Student: What is the target, and where does the binder meet it?

Tutor: It is a methyltransferase domain-containing protein from Gammaproteobacteria, possibly just one domain of it. The binder, a nanobody, is modelled against a patch of helices and neighbouring loops.

Student: Here is the target sequence: MKWLDRLRIAHYHRKRHKQFGADKARTLGWQDTFSQITRFEALCRDLHLDGASILDVGCGYGDLLAFIEQAGHRPSFYVGIDQQRRFIADSRRRLFQTENQFMRGDFSKLILPRVDYVVASGSLNYQSTNPSHTVEMIDKMYHAANLACAFNLLDEAKLPSMRMLESHNKEGILRYCKLLSERSYLIEGYSDHDFTVVMPKLIK

And here is the starting nanobody: QVQLVESGGGLVQVGGSLRLSCVVSGSIRYLLELGWYRQAPGKRREMVADITVLEKTNYAGSVKGRFTISRDNAKKTSYLQMNNVKPEDTGVYYCRLDNKDDYWGQGTQVTVSS

The predicted pose of the binder on its target:
């Protein structure tokens, strides 16, 4: 592990402790700092981010953007979307660059530009009263991407659904994603409770 | 016009197996939740099993470990595999689609004999 990764882990842990104001946010704090970074590594593993445009669905405080830049990648354009006003306001102050935008809103209702990659780290795991929410999100993310979409989910075989969080049937998710993108595949083994789905667009 | 057509019902001996199928026809974007319900004479209709489009399953306690629900999204079909059947499993089995609106099949009879 590189010294930058150690510094990022320590900084992330302190930042989370300072910024948690709600008991619901602390449920996600069960995942240690290594878990977030390993999710980001899995999410980005097969993506070619240099010069690419990126849409980050449920971006929170923009931690994925910070990870991408600290890993030495230079996207041409990044948009982070989150419903939480506090997250977006804080991200705009801390991560301002001409190439970065942070939008407050519901991704499912927004009209968005097409980008090379649409990604979500952990944001699809929240329980929803809408029973079609997960499939609608997968569909919209896939169709907004020019090259691929990728996202992490909780594996129900390893972690049952909780009050705030839903875990998923990994094989059922993959079979559904293959209806949209025949070449969809999983990235596994990096986590005790997460898996990552990659949905490539067809290229000639 | 959404229609649900069950098949595979019939007579089965105690301890035997039977497989029910439900084919959904009509124009629907997502088959969100497919399920099987049953009704014995003189009793209320009860849930047996259901399965979401992402293959998350739920079972009544009385059938858990003996019955398996599955689906084929490409064929718009749900299946109920009934193993180690008991006399209590006798009844009319209904396919259900819960898709913001409820849709029901006509039912198929399952009779468990000794």
């Amino acid at each position: 592990m590189k010294w930058l990764d150690r510094l990022r882990i320590a900084h992330y842990h302190r930042k989370r402790h300072k910024q948690f104001g709600a008991d619901k946010a602390r449920t996600l704090g069960w995942q240690d700092t290594f878990s977030q970074i390993t999710r980001f590594e899995a999410l980005c593993r097969d993506l070619h981010l240099d010069g690419a445009s990126i849409l980050d669905v449920g971006c929170g405080y923009g931690d994925l953007l910070a990870f991408i830049e600290q890993a030495g990648h230079r996207p041409s354009f990044y948009v982070g979307i989150d419903q939480q006003r506090r997250f977006i306001a804080d991200s705009r102050r801390r991560l301002f660059q001409t190439e970065n935008q942070f939008m407050r809103g519901d991704f499912s209702k927004l009209i968005l530009p097409r980008v090379d990659y649409v990604v979500a780290s952990g944001s699809l795991n929240y329980q929803s009263t809408n029973p079609s929410h997960t499939v609608e999100m997968i569909d919209k993310m896939y169709h907004a991407a020019n090259l691929a979409c990728a996202f992490n989910l909780l594996d129900e075989a390893k972690l049952p659904s909780m009050r705030m969080l839903e875990s998923h049937n990994k094989e059922g998710i993959l079979r559904y994603c293959k209806l949209l993108s025949e070449r969809s595949y999983l990235i596994e083994g990096y986590s005790d409770h997460d898996f990552t789905v990659v949905m490539p667009k067809l290229i000639k | 016009q959404v229609q649900l057509v069950e098949s595979g019902g019939g007579l089965v001996q105690v301890g035997g197996s039977l497989r029910l199928s439900c084919v959904v026809s009509g124009s629907i974007r997502y088959l969100l939740e497919l399920g099987w319900y049953r009704q014995a004479p003189g009793k209320r209709r009860e849930m047996v099993a259901d399965i979401t489009v992402l293959e998350k399953t739920n079972y009544a306690g009385s059938v858990k470990g003996r019955f398996t629900i599955s689906r084929d999204n490409a064929k718009k079909t749900s299946y109920l595999q009934m193993n180690n059947v008991k006399p209590e499993d006798t009844g009319v089995y209904y396919c259900r689609l819960d898709n913001k609106d409820d849709y029901w099949g006509q039912g198929t009879q399952v009779t468990v004999s000794s």

How should I read the positions and results?

Tutor: Numbering runs sequentially along each chain, with no antibody scheme. All structures and changes in binding are computed, not measured. Each step is compared with the parent sequence, the best design up to that point.

Student: What does Leu54Val do in the binder's CDR2?

Tutor: The modelled interface deteriorates sharply. Leu54 rests against the target's Thr134, Val135, Ile173 and Tyr176, whereas the valine variant has no reliable placement. The shorter side chain probably cannot reach across this largely hydrophobic patch, and leucine stays.

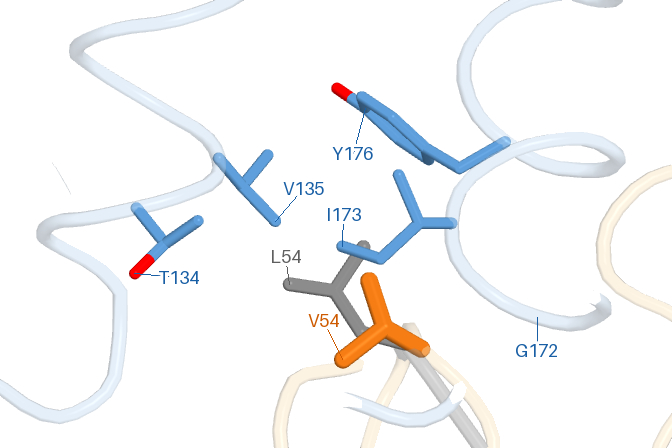
Leu54Val near Thr134, Val135, Ile173 and Tyr176, with the old side chain gray, the new one orange and target residues blue. Each close-up shows one of several predicted models, with close polar atoms joined by dashes; the text counts only contacts that most of the models share.

Student: What about Lys100Tyr, in CDR3?

Tutor: It makes the modelled interface deteriorate badly, so lysine is kept. Lys100 has no stable contact with the target, yet with tyrosine no dependable complex emerges. The contacts do not explain this.

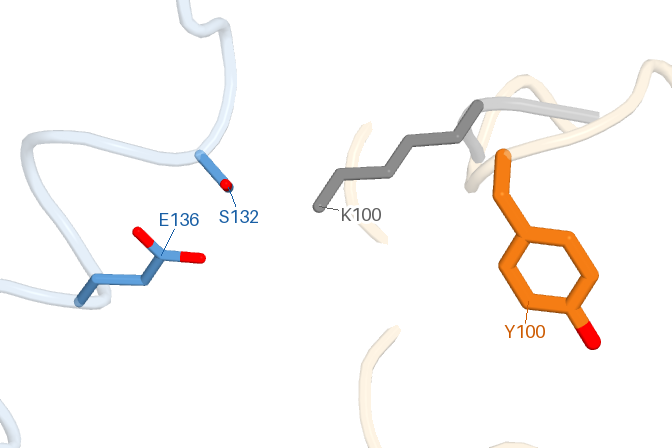
Lys100Tyr overlaid on the earlier pose, with the target's Ser132 and Glu136.

Student: How does Val53Ile fare, back in CDR2?

Tutor: The modelled interface improves, and Ile53 enters the parent sequence. Both residues lean on the target's Tyr176. Isoleucine keeps valine's branched shape and adds one carbon, which may fit more snugly against the aromatic ring.

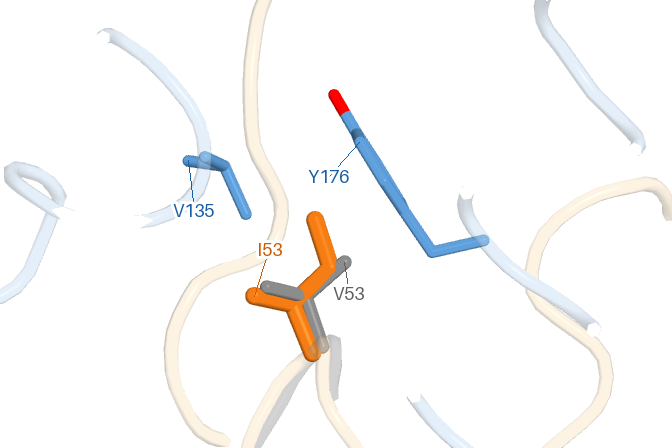
Val53Ile beside the target's Val135 and Tyr176.

Student: And Glu55Asp, in the same loop?

Tutor: A large deterioration of the modelled interface follows. Glu55 forms a salt bridge with the target's Arg175, lies against Gly172 and hydrogen-bonds through its backbone to Asn169. Aspartate yields no trustworthy pose. It has the same charge but is one carbon shorter, so reach may be what matters. Glutamate remains.

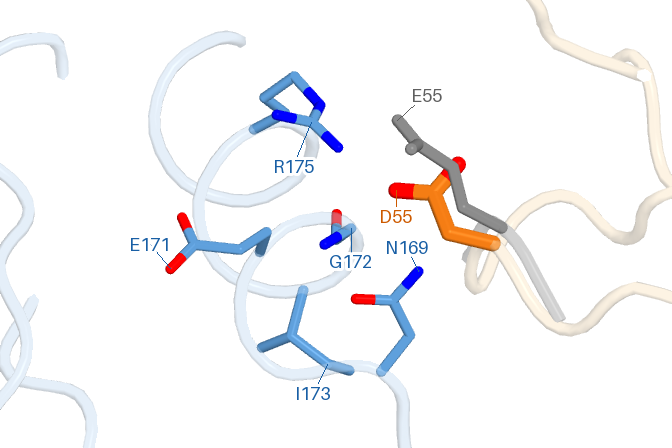
Glu55Asp superimposed on the earlier pose, near the target's Asn169, Gly172 and Arg175.

Student: What happens with Ile53Asn?

Tutor: The modelled interface deteriorates severely, and the replacement is dropped. Where isoleucine touched the target's Tyr176, asparagine leaves the binder's position uncertain. A polar amide is probably a poor substitute for hydrocarbon against that ring.

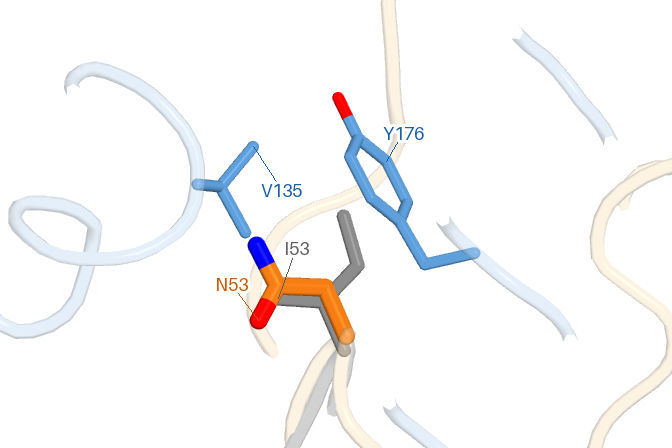
Ile53Asn with the target's Val135 and Tyr176.

Student: And Ile53His?

Tutor: Again the modelled interface deteriorates greatly. Histidine could in principle stack on the target's Tyr176, but no convincing pose appears. Taken with valine and asparagine, this suggests that the position prefers a branched, nonpolar side chain. Ile53 is retained.

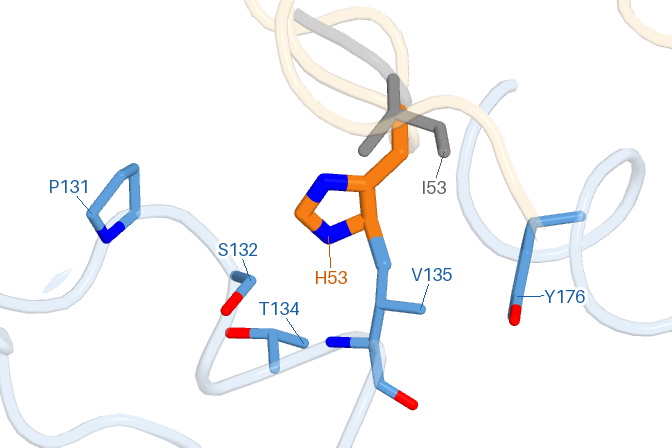
Ile53His among the target's Pro131, Ser132, Thr134, Val135 and Tyr176.

Student: What does Glu33Arg do in CDR1?

Tutor: It improves the modelled interface, and Arg33 joins the parent sequence. Neither residue holds a lasting contact with the target, so the cause is unclear. Reversing the charge might suit nearby target acids or alter the loop, but that is conjecture.

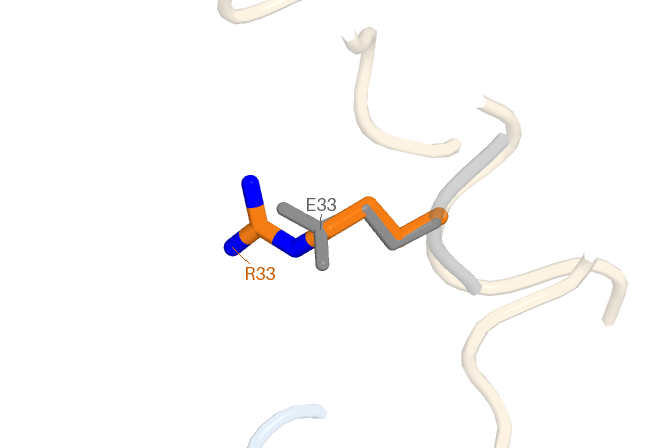
Glu33Arg, with no target residue near enough to draw.

Student: Suppose Tyr30Phe in CDR1 comes together with Lys56Arg in CDR2?

Tutor: The modelled interface deteriorates markedly, and neither is adopted. Phe30 still touches the target's Val135, Glu136 and Asp139, but it lacks tyrosine's hydroxyl and loses the hydrogen bond to Asp139. Arg56 keeps lysine's salt bridge to Glu156 and its hydrogen bond to the Ser167 backbone. It also adds a salt bridge to Glu166, while losing the hydrogen bond to Ser161. Either lost bond could matter, and the extra charge pair evidently does not rescue the combination.

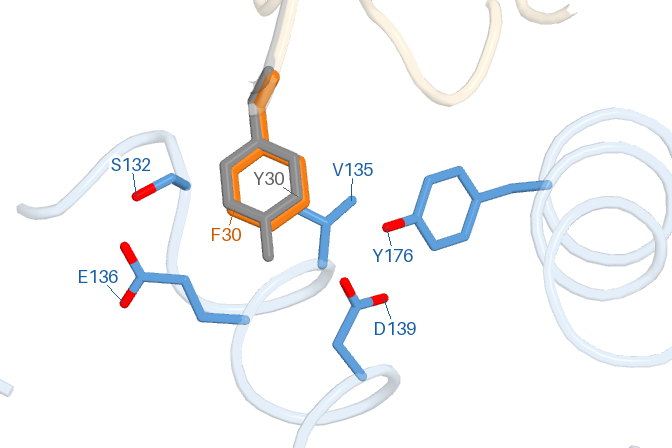
Tyr30Phe near the target's Val135, Glu136 and Asp139.

Student: What comes of Arg33Ile with Ile53Val?

Tutor: Together they make the modelled interface deteriorate steeply, so the parent sequence stands. In it, Ile53 contacts the target's Val135 and Tyr176, while Arg33 has no regular partner. The variant cannot be placed with confidence. It removes two residues that each helped earlier, though their shares of the loss are unknown.

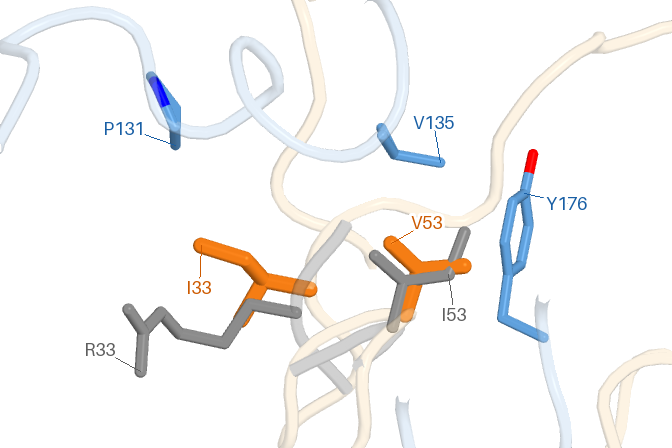
Ile53Val and Arg33Ile, with the target's Pro131, Val135 and Tyr176.

Student: How about Tyr30Arg and Leu32Met, both in CDR1?

Tutor: The modelled interface deteriorates, and both are set aside. Arg30 still touches the target's Val135 and makes a salt bridge to Asp139 in place of the hydrogen bond, but gives up tyrosine's packing against Glu136 and Asp139. Met32 keeps leucine's contact with Ser132 and trades Pro131 for Val135. These flexible chains may fit less well than the originals, although either could be responsible.

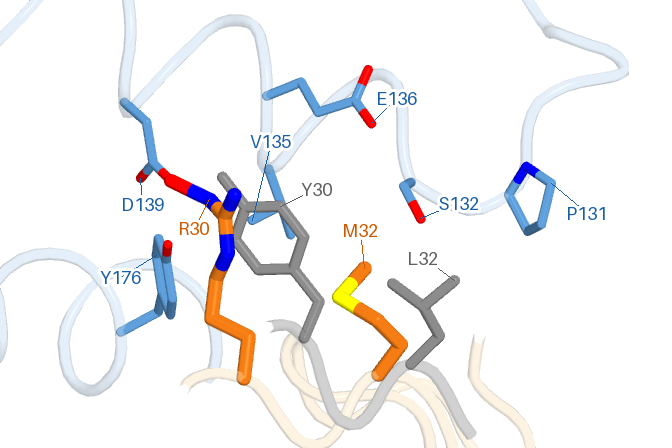
Tyr30Arg and Leu32Met near the target's Pro131, Ser132, Val135, Glu136 and Asp139.

Student: What do Thr52Ser and Leu54Phe do in CDR2?

Tutor: With this pair the modelled interface improves, and both pass into the parent sequence. Position 52 makes no consistent contact before or after. Leu54 was touching the target's Thr134, Ile173 and Tyr176, and Phe54 keeps these while also reaching Val135 and Ile138. A larger ring filling the hydrophobic patch is a plausible reason, and it fits the earlier loss with valine. Still, serine's contribution cannot be separated out.

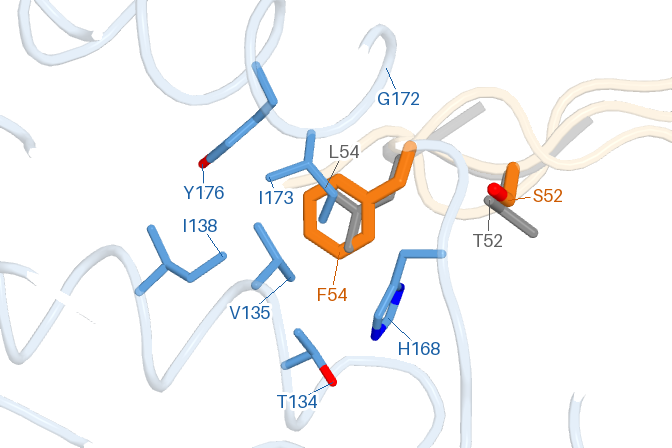
Leu54Phe and Thr52Ser, with the target's Thr134, Val135, Ile138, Ile173 and Tyr176.

Student: And Leu34Ile, in CDR1?

Tutor: The modelled interface is essentially unchanged, so leucine stays. Neither side chain steadily engages the target, and swapping such similar hydrophobic residues presumably disturbs little.

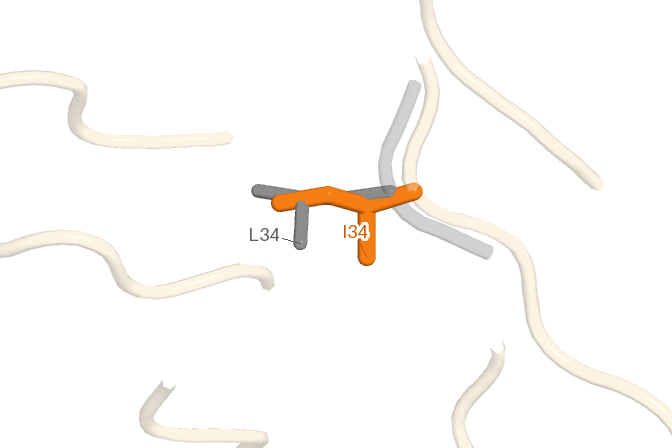
Leu34Ile, with no target residue close enough to show.

Student: What if Arg33Ile and Ile53Val are made on this newer parent sequence?

Tutor: The modelled interface deteriorates, though less than before, and the pair is again discarded. This time a pose survives, with Val53 against the target's Tyr176, as Ile53 was, and position 33 still without a firm contact. Perhaps Ser52 and Phe54 cushion the loss.

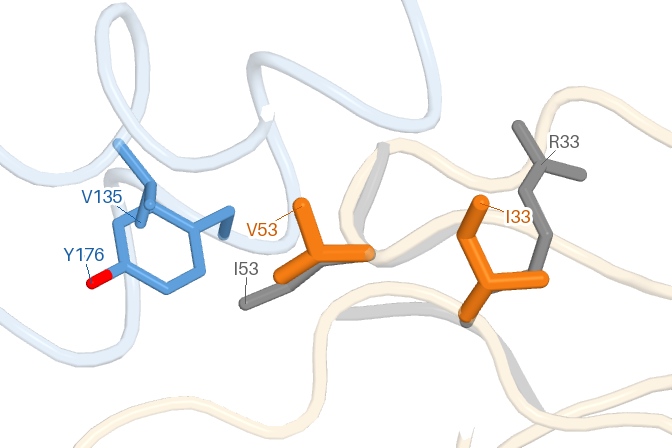
Ile53Val and Arg33Ile, with the target's Val135 and Tyr176.

Student: What is the result of Phe54Tyr with Glu55Pro?

Tutor: The modelled interface deteriorates drastically, leaving the parent sequence as it is. Phe54 sat in the target's hydrophobic patch and Glu55 paired with Arg175, but the variant has no credible pose. Tyrosine may push a hydroxyl into nonpolar surroundings. Proline removes the charge and constrains a backbone that hydrogen-bonded to Asn169. Either might be enough.

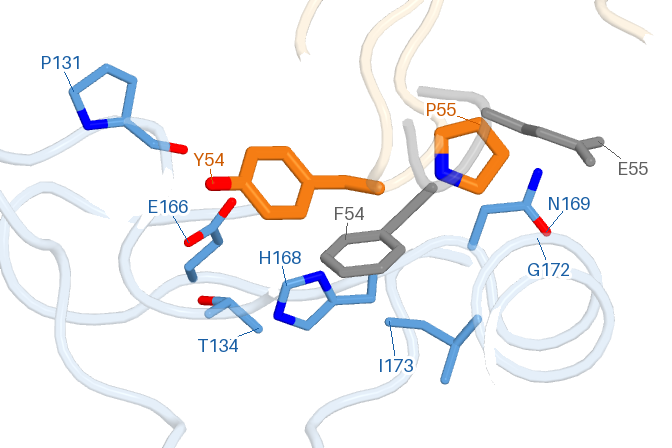
Phe54Tyr and Glu55Pro laid over the earlier pose, near the target's Thr134, Asn169, Gly172 and Ile173.

Student: And Lys56Asn?

Tutor: That replacement makes the modelled interface deteriorate, so Lys56 is kept. Lysine's salt bridge with the target's Glu156 becomes a hydrogen bond, and the bonds to Ser161 and the Ser167 backbone disappear. Short, neutral asparagine apparently cannot serve all three partners.

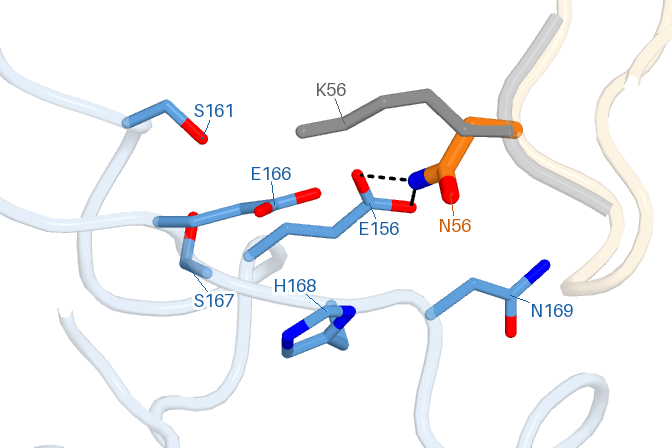
Lys56Asn near the target's Glu156, Ser161 and Ser167.

Student: Which design comes out best overall?

Tutor: The one carrying Glu33Arg, Thr52Ser, Val53Ile and Leu54Phe. Its modelled interface is greatly improved over the start, although the prediction is only moderately confident.

Its sequence is: QVQLVESGGGLVQVGGSLRLSCVVSGSIRYLLRLGWYRQAPGKRREMVADISIFEKTNYAGSVKGRFTISRDNAKKTSYLQMNNVKPEDTGVYYCRLDNKDDYWGQGTQVTVSS

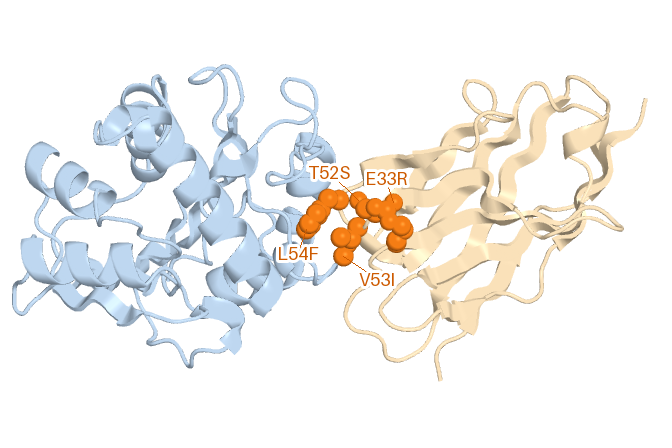
The final complex, with the target pale blue, the binder pale orange and side chains that differ from the start as orange spheres.

Student: So what does this target want from a binder?

Tutor: The predictions favor a CDR2 that combines hydrophobic packing with well-placed charges. Position 53 suits isoleucine against the target's Tyr176. Position 54 suits a large nonpolar residue, with phenylalanine, introduced alongside Ser52, spanning Thr134, Val135, Ile138, Ile173 and Tyr176. Beside them, the binder's Glu55 reaches the target's Arg175, and its Lys56 links Glu156, Ser161 and Ser167.

In CDR1, the favored design keeps Tyr30 hydrogen-bonded to the target's Asp139 and Leu32 against Pro131 and Ser132, while the framework's Asn73 touches the target's Leu179. The binder's Arg33 and Lys100 are also favored, for reasons the contacts do not reveal.

The predictions argue against polar residues at binder position 53, against shortening the side chains at 54, 55 or 56, and against combining Tyr54 with Pro55. Nor did a new salt bridge pay off in either pair of replacements that gave up existing hydrogen bonds or packing to gain it.